Designing a minibinder for thiamine-phosphate synthase

The target is thiamine-phosphate synthase from Bacteroidota.

Target sequence: MIDTLQYITQGNSPQDHIDNLFKACNYGIKWVQLRVKNTDDATVLNTAIKAREITNEYGVKLIINDHYKIAKEVQADGVHLGKTDACPLLAREYLGNDFIIGGTANTLEDCRVLLEKKVDYIGLGPYQFTETKKNLSPVLGVKGYRDILKELKTKTPIIAIGGIALNDVAAILKTGVYGIAVSGVITSNMSSIKEFQDILKATYLSE

Starting binder sequence: MSRRRRRRLQRLALRLLRLLVELGESEIAKNPAKRAEFRELFEAVRSNEGFMKRMFPERYEALSKIYKEIQ

Predicted starting complex, target first:
């Protein structure tokens, strides 16, 4: 069972990503996505090895962005595939059924395609505009999530992503999403991990 | 195999992979301390060769070849 809070790493270098992942683990994150871009596969592999070592020590679930073959090599818990990454069916064929496969969606139709491809979770966004993510898709907001989830009627976990702050979480969860993914807010202040976890826990208990 | 043994084997395999990726076969072979470290790690993981071949097929073959060459 995946957690309700995913931390997506940021950094200016592979080592920054590792430092931030380590801090997040020490602050009690339970689910992390290593998202290292604009570098070669050898560097991604080396970084993923270090990420797996750290997450093993803390008992944290590790998702690799894009690189499903590297996810297998380091025995990560899974992979997250964006729209320009490999097809989830191809990744499933390579990984088998023991790996988590997540997919990126921006619209209802994107979600339907991912459900047909049997992903284990859907990262649906953006909730709100953010400078750190170059997404041309319209902002969903609470209304967007509500409308999409009403149509989908799926048991597949929907993870809200994009510009989510602490004060947004309760309203987002009321739409029926399973959880949230956060990058910049946690990177800037690791102690916010506990605050996110507390809000998520409190909201689930009131349901 | 128990979940504890599985996690241990995965950690040992990861340390072997890190050693290979960071140093390469040549540097491992010519450094006595690294050669000994590689040997110890590989001997620990090969106790469950079936698991290693299933989970790390291409890497396990490469690691096994290196192990034979450094003897």
């Amino acid at each position: 069972m995946i957690d309700t809070l995913q931390y997506i790493t940021q950094g200016n270098s592979p080592q920054d990503h590792i430092d931030n992942l380590f801090k997040a683990c020490n602050y009690g994150i339970k689910w992390v996505q290593l998202r290292v871009k604009n570098t070669d596969d050898a560097t991604v592999l080396n970084t993923a090895i270090k990420a797996r070592e750290i997450t093993n020590e803390y008992g944290v679930k590790l998702i690799i962005n894009d690189h499903y073959k590297i996810a297998k090599e380091v025995q990560a818990d899974g992979v997250h595939l964006g729209k320009t990454d490999a097809c989830p069916l191809l990744a499933r064929e390579y990984l088998g059924n023991d790996f988590i496969i997540g997919g990126t969606a921006n619209t209802l139709e994107d979600c339907r395609v991912l459900l047909e491809k049997k992903v284990d979770y859907i990262g649906l966004g953006p909730y709100q505009f953010t400078e750190t993510k170059k997404n041309l898709s319209p902002v969903l907001g609470v209304k967007g999530y509500r409308d999409i989830l009403k149509e989908l009627k799926t048991k597949t976990p929907i993870i809200a992503i994009g510009g989510i702050a602490l004060n947004d979480v309760a309203a987002i969860l009321k739409t029926g999403v399973y959880g949230i993914a956060v990058s910049g807010v946690i990177t800037s202040n690791m102690s916010s991990i506990k605050e996110f976890q507390d809000i998520l826990k409190a909201t689930y208990l009131s349901e | 195999m128990s979940r504890r043994r599985r996690r241990r084997l995965q950690r040992l395999a990861l340390r072997l992979l890190r050693l290979l990726v960071e140093l390469g076969e040549s540097e491992i072979a010519k450094n006595p301390a690294k050669r000994a470290e590689f040997r110890e790690l590989f001997e620990a993981v090969r106790s469950n060769e079936g698991f290693m071949k299933r989970m790390f097929p291409e890497r396990y073959e490469a690691l096994s070849k290196i192990y034979k060459e450094i003897q």

All structures and binding outcomes here are computed predictions, with no measurements behind them.

Mutant 1 changes the starting binder, our first reference: R to V at position 18, V to P at 21 and R to D at 59. R18 and R59 form salt bridges with target E53 and E73, while V21 rests on target L45, N46 and I49. Is the prediction better, worse or a tie?

Result: Worse, with no reliable bound structure. Both salt bridges become impossible, and proline probably distorts the binder's first helix.

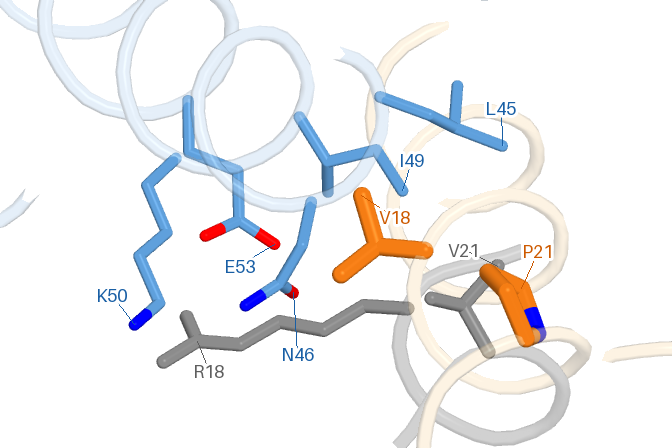
R to V at 18 and V to P at 21, overlaid on the reference pose, with old side chains gray, new ones orange and target residues, including I49 and E53, blue. These views use one predicted model apiece and draw its polar contacts as dashes; the text counts only contacts that most of the models share.

Mutant 2 has L to N at position 14 and V to L at 21. L14 lies against target I49, R52, E53 and V74, sharing I49 with V21. How does it stack up against the reference?

Result: Far behind in predicted binding, and its placement is uncertain. Polar asparagine probably suits leucine's greasy contacts poorly, though extra bulk at 21 may also hurt.

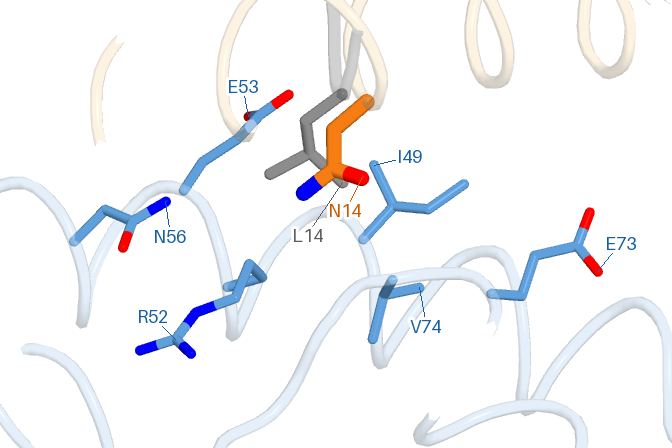
L to N at 14, with target I49, R52, E53 and V74.

Mutant 3 has Q to T at position 10, L to W at 17 and V to M at 21. Q10 grazes target Q75, while L17 and V21 cover target I49. How tightly should it bind?

Result: Much more weakly than the reference, by prediction. No dependable complex emerges, but the larger side chains may crowd target I49.

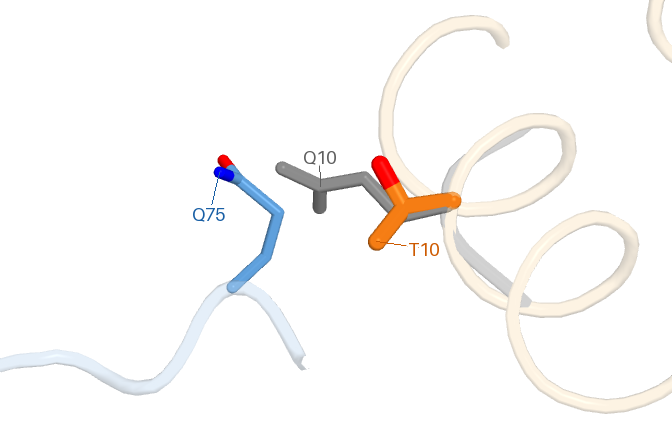
Q to T at 10, overlaid on the reference pose, with target Q75.

Mutant 4 has L to K at position 14, E to R at 37 and R to Q at 59. L14 sits by target I49 and V74, E37 has no stable partner, and R59 pairs with target E73. Better, worse or a tie?

Result: Predicted to be far worse, without a settled binding position. Likely costs are a charge on a hydrophobic patch and a missing salt bridge.

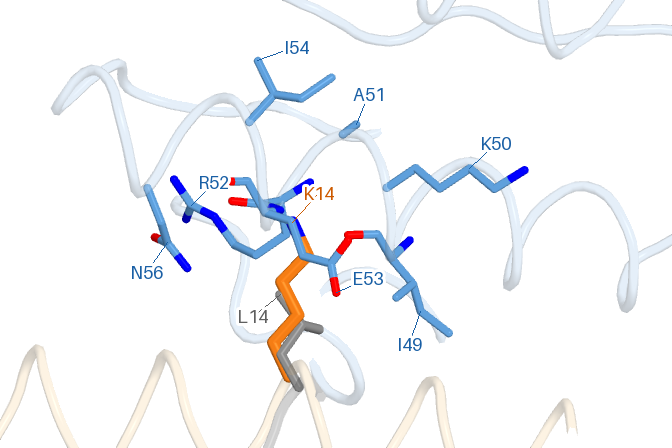
L to K at 14, overlaid on the reference pose, with target I49, R52 and E53.

Mutant 5 has L to R at position 17 and M to E at 55. L17 contacts target I49, and M55 contacts target Q75. Where does it stand against the reference?

Result: Far behind in the prediction, which cannot place it reliably. Both substitutions put charges where nonpolar side chains meet the target, and shielding charges from water is probably costly.

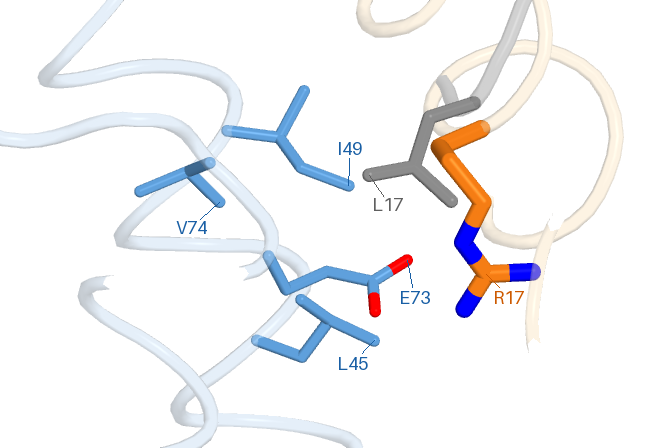
L to R at 17, with target L45, I49 and E73.

Mutant 6 has Q to F at position 10 and R to Y at 11. The old residues only brush target Q75 and N56, respectively. How does its binding compare?

Result: It is predicted to bind more tightly and becomes the reference. F10 lies against target N56 and Q75, while Y11 only skims N56. Binder M55 gains a backbone hydrogen bond to target Q75, and binder L14 leaves target V74. Phenylalanine's broad ring plausibly helps by covering more surface, but neither substitution is tested alone.

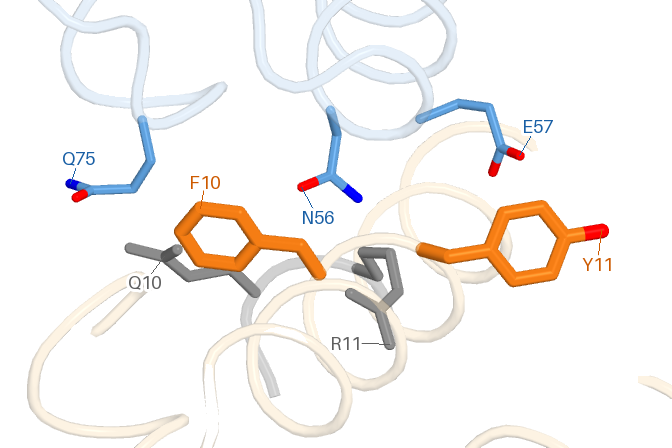
Q to F at 10 and R to Y at 11, with target N56, E57 and Q75.

Mutant 7 has E to L at position 58 and R to H at 59. In this binder loop, E58 has no lasting target contact and R59 pairs with target E73. Better, worse or a tie?

Result: Far worse by prediction, with no trustworthy pose. Histidine, shorter than arginine and mostly neutral, probably cannot maintain the salt bridge.

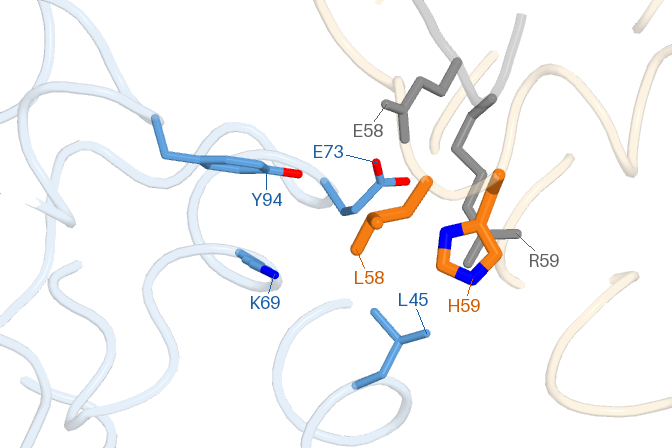
E to L at 58 and R to H at 59, with target K69, E73 and Y94.

Mutant 8 has A to K at position 29 and M to Q at 55. A29 has no regular target partner, while M55 meets target Q75 through packing and a backbone hydrogen bond. How does it stack up?

Result: Far behind in computed binding, with its position unresolved. Glutamine may pack less well than nonpolar methionine, though lysine could contribute.

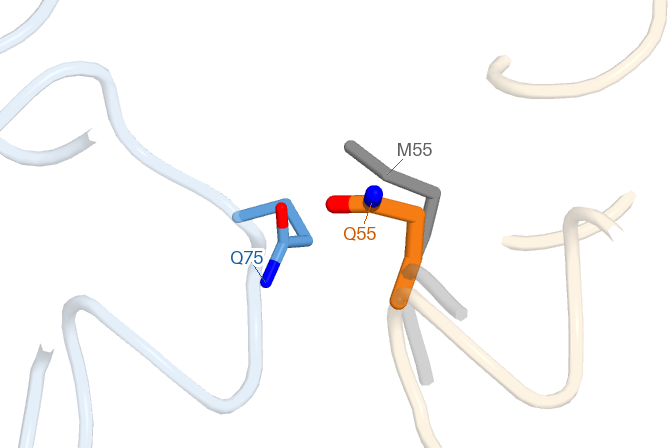
M to Q at 55, overlaid on the reference pose, with target Q75.

Mutant 9 has Y to R at position 11, E to R at 22 and R to H at 59. Y11 grazes target N56, E22 grazes target N46 and K50, and R59 pairs with target E73. How tightly should it bind?

Result: Predicted binding is much weaker, and no clear pose emerges. Losing the salt bridge is again a suspect, and target K50 may repel R22.

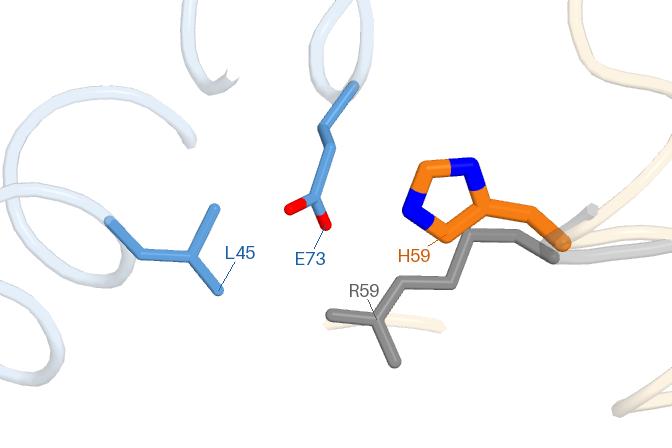
R to H at 59, overlaid on the reference pose, with target L45 and E73.

Mutant 10 has L to F at position 17, R to L at 18 and R to A at 59. L17 lightly touches target I49 and E73, and the arginines pair with target E53 and E73. Better, worse or a tie?

Result: Computed to be far worse, with no reliable complex. Added hydrophobic surface apparently cannot replace the charge pairs.

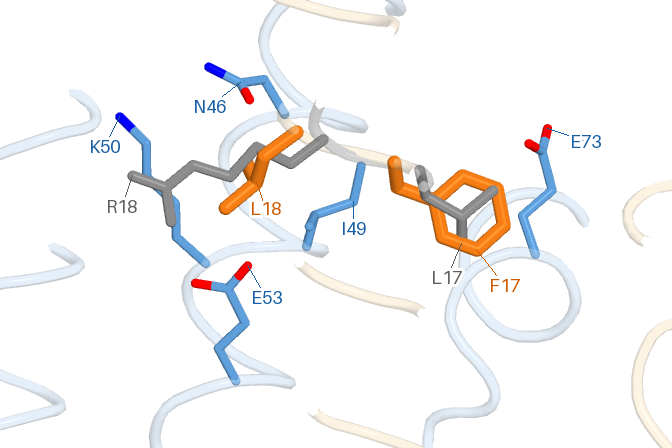
L to F at 17 and R to L at 18, overlaid on the reference pose, with target I49 and E53.

Mutant 11 has M to Q at position 55 and E to L at 58. M55 rests on target Q75, and E58 lacks a steady partner. Where does it stand?

Result: Far behind the reference in the prediction, and not reliably placed. Glutamine at 55 again accompanies a large loss, suggesting that methionine matters.

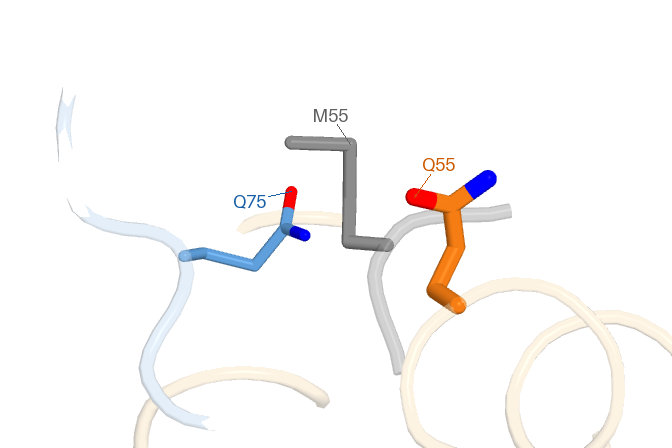
M to Q at 55, with target Q75.

Mutant 12 has R to W at position 15 and L to N at 17. R15 skims target E53, and L17 skims target I49 and E73. How does its binding compare?

Result: It is expected to bind much more weakly, in an uncertain pose. Such light contacts explain little, though asparagine may destabilize the helix.

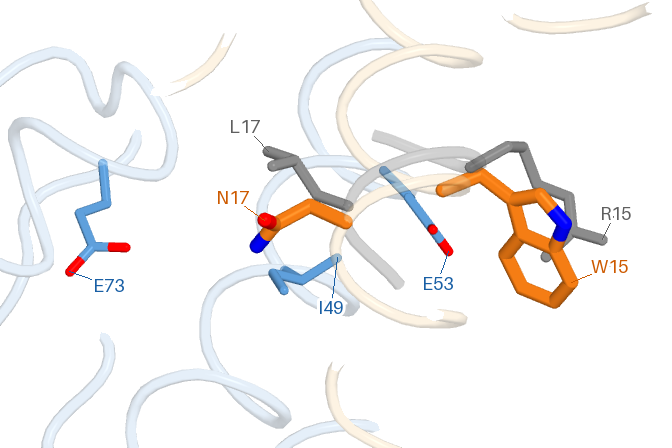
R to W at 15 and L to N at 17, overlaid on the reference pose, with target I49 and E53.

Mutant 13 has Y to R at position 11, A to G at 13 and E to L at 58. Y11 brushes target N56, while A13 and E58 make no consistent target contact. Better, worse or a tie?

Result: Predicted to be far better, so it becomes the reference. R11 forms a salt bridge with target E57, L58 lies against target E73, and G13 has no steady partner. Binder E22 settles onto target N46, while target Q75 loses its hydrogen bond with binder M55 and its packing with binder F56. The new charge pair and the removal of an acid near target E73 plausibly help, but no substitution is isolated. R11 and L58 also occur in losing mutants, always alongside a substitution at 55 or 59.

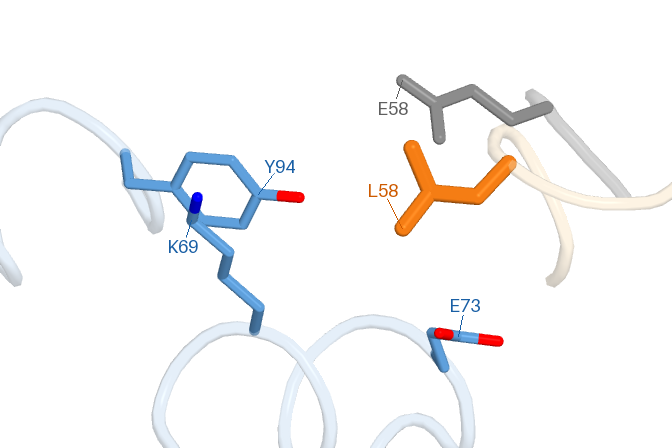
E to L at 58, with target K69, E73 and Y94.

Mutant 14 has L to I at position 17, R to G at 18 and L to K at 58. L17 and R18 cover target I49, R18 also pairs with target E53, and L58 meets target E73. How does it stack up?

Result: Far behind in modelled binding. I17 and G18 only graze target I49, and K58 just reaches target Y94. Lost packing and the missing salt bridge probably outweigh a regained hydrogen bond from binder M55.

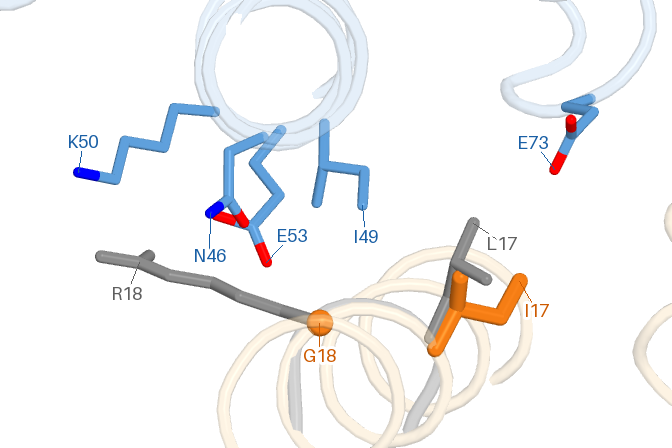
L to I at 17 and R to G at 18, with target I49, K50 and E53.

Mutant 15 has F to Q at position 10, E to H at 22 and R to T at 54. F10 covers target R52, N56 and Q75, E22 meets target N46, and R54 brushes target Q75. How tightly should it bind?

Result: Much more weakly, by prediction, with no settled pose. Removing the aromatic ring is a plausible cause, though the other substitutions may share responsibility.

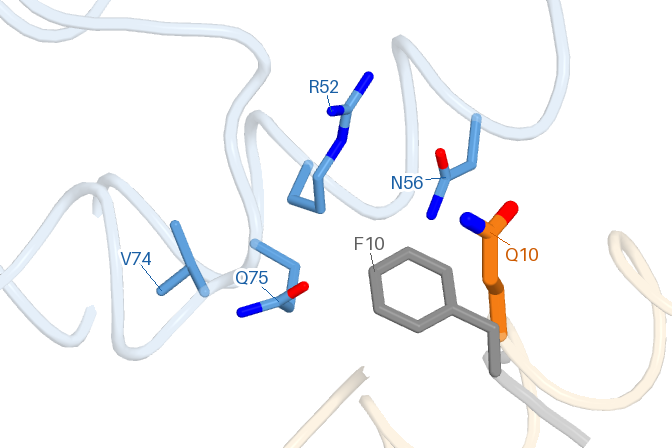
F to Q at 10, with target R52, N56 and Q75.

Mutant 16 has R to K at position 18 and R to L at 54. R18 pairs with target E53 and lies along target I49 and the like-charged K50, while R54 grazes target Q75. Better, worse or a tie?

Result: Far worse in the prediction. K18 keeps the salt bridge and target I49 but leaves K50, L54 has no stable contact, and binder E22 no longer packs against target N46. Arginine's longer, broader side chain may matter beyond its charge, although the effect of position 54 cannot be separated.

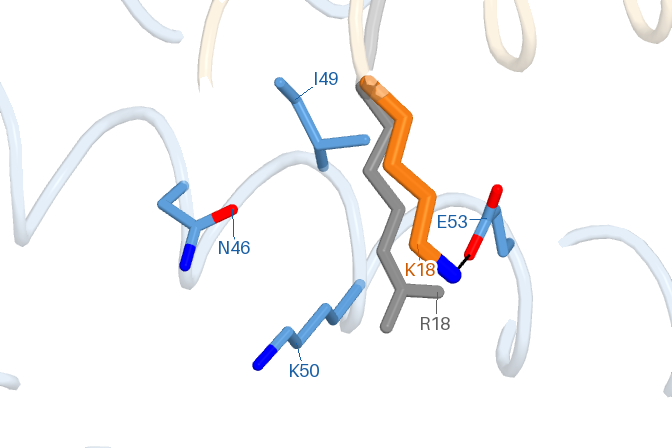
R to K at 18, with target I49, K50 and E53.

Mutant 17 has R to T at position 7 and V to Q at 21. R7 hydrogen-bonds to the backbone of target N56 and E57, and V21 sits among target L45, N46 and I49. Where does it stand?

Result: Far behind in predicted binding. T7 makes no lasting contact, Q21 keeps target L45 and I49, and both Q21 and binder E22 lose their packing against target N46. Threonine is probably too short to reach the target backbone.

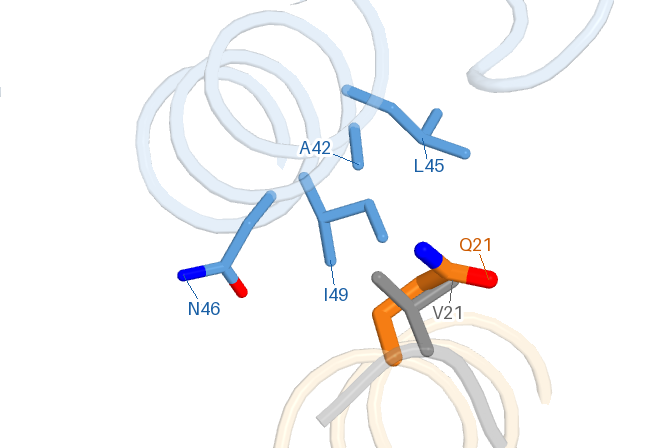
V to Q at 21, with target L45, N46 and I49.

Mutant 18 has L to E at position 14 and F to R at 56. L14 rests on target R52 and E53, and F56 skims target E73. How does its binding compare?

Result: It is predicted to bind much more weakly and cannot be placed reliably. Glutamate likely sacrifices nonpolar packing and repels target E53.

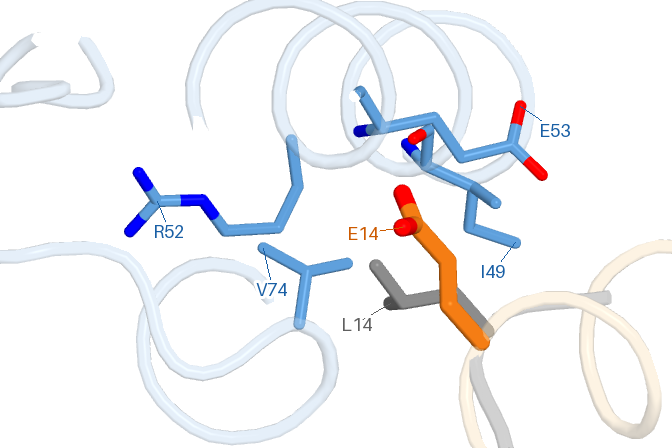
L to E at 14, overlaid on the reference pose, with target R52 and E53.

The best design overall is mutant 13, predicted to bind far better than the start. It carries Q to F at 10, A to G at 13 and E to L at 58, with the original R11 restored.

Final binder sequence: MSRRRRRRLFRLGLRLLRLLVELGESEIAKNPAKRAEFRELFEAVRSNEGFMKRMFPLRYEALSKIYKEIQ

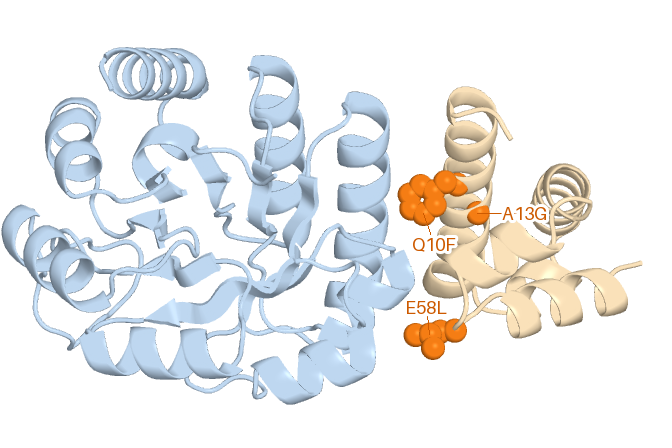
The final complex, with the target pale blue, the binder pale orange and side chains that differ from the start as orange spheres.

The predictions favor a binder whose first helix lays nonpolar side chains along the target helix around I49: an aromatic ring at 10, leucines at 14 and 17, and a compact valine at 21. Arginines flank this strip, with R7 reaching the target backbone, R11 pairing with target E57 and R18 with target E53, while E22 rests on target N46. A second patch sets binder M55 against target Q75, and binder L58 and R59 against target E73.

The predictions disfavor polar or charged residues at binder positions 14, 17 and 55, extra bulk at 17 or 21, proline in the contact helix, and replacing R18 or R59, even with lysine at 18. Because every mutant combines substitutions, each of these preferences remains an inference.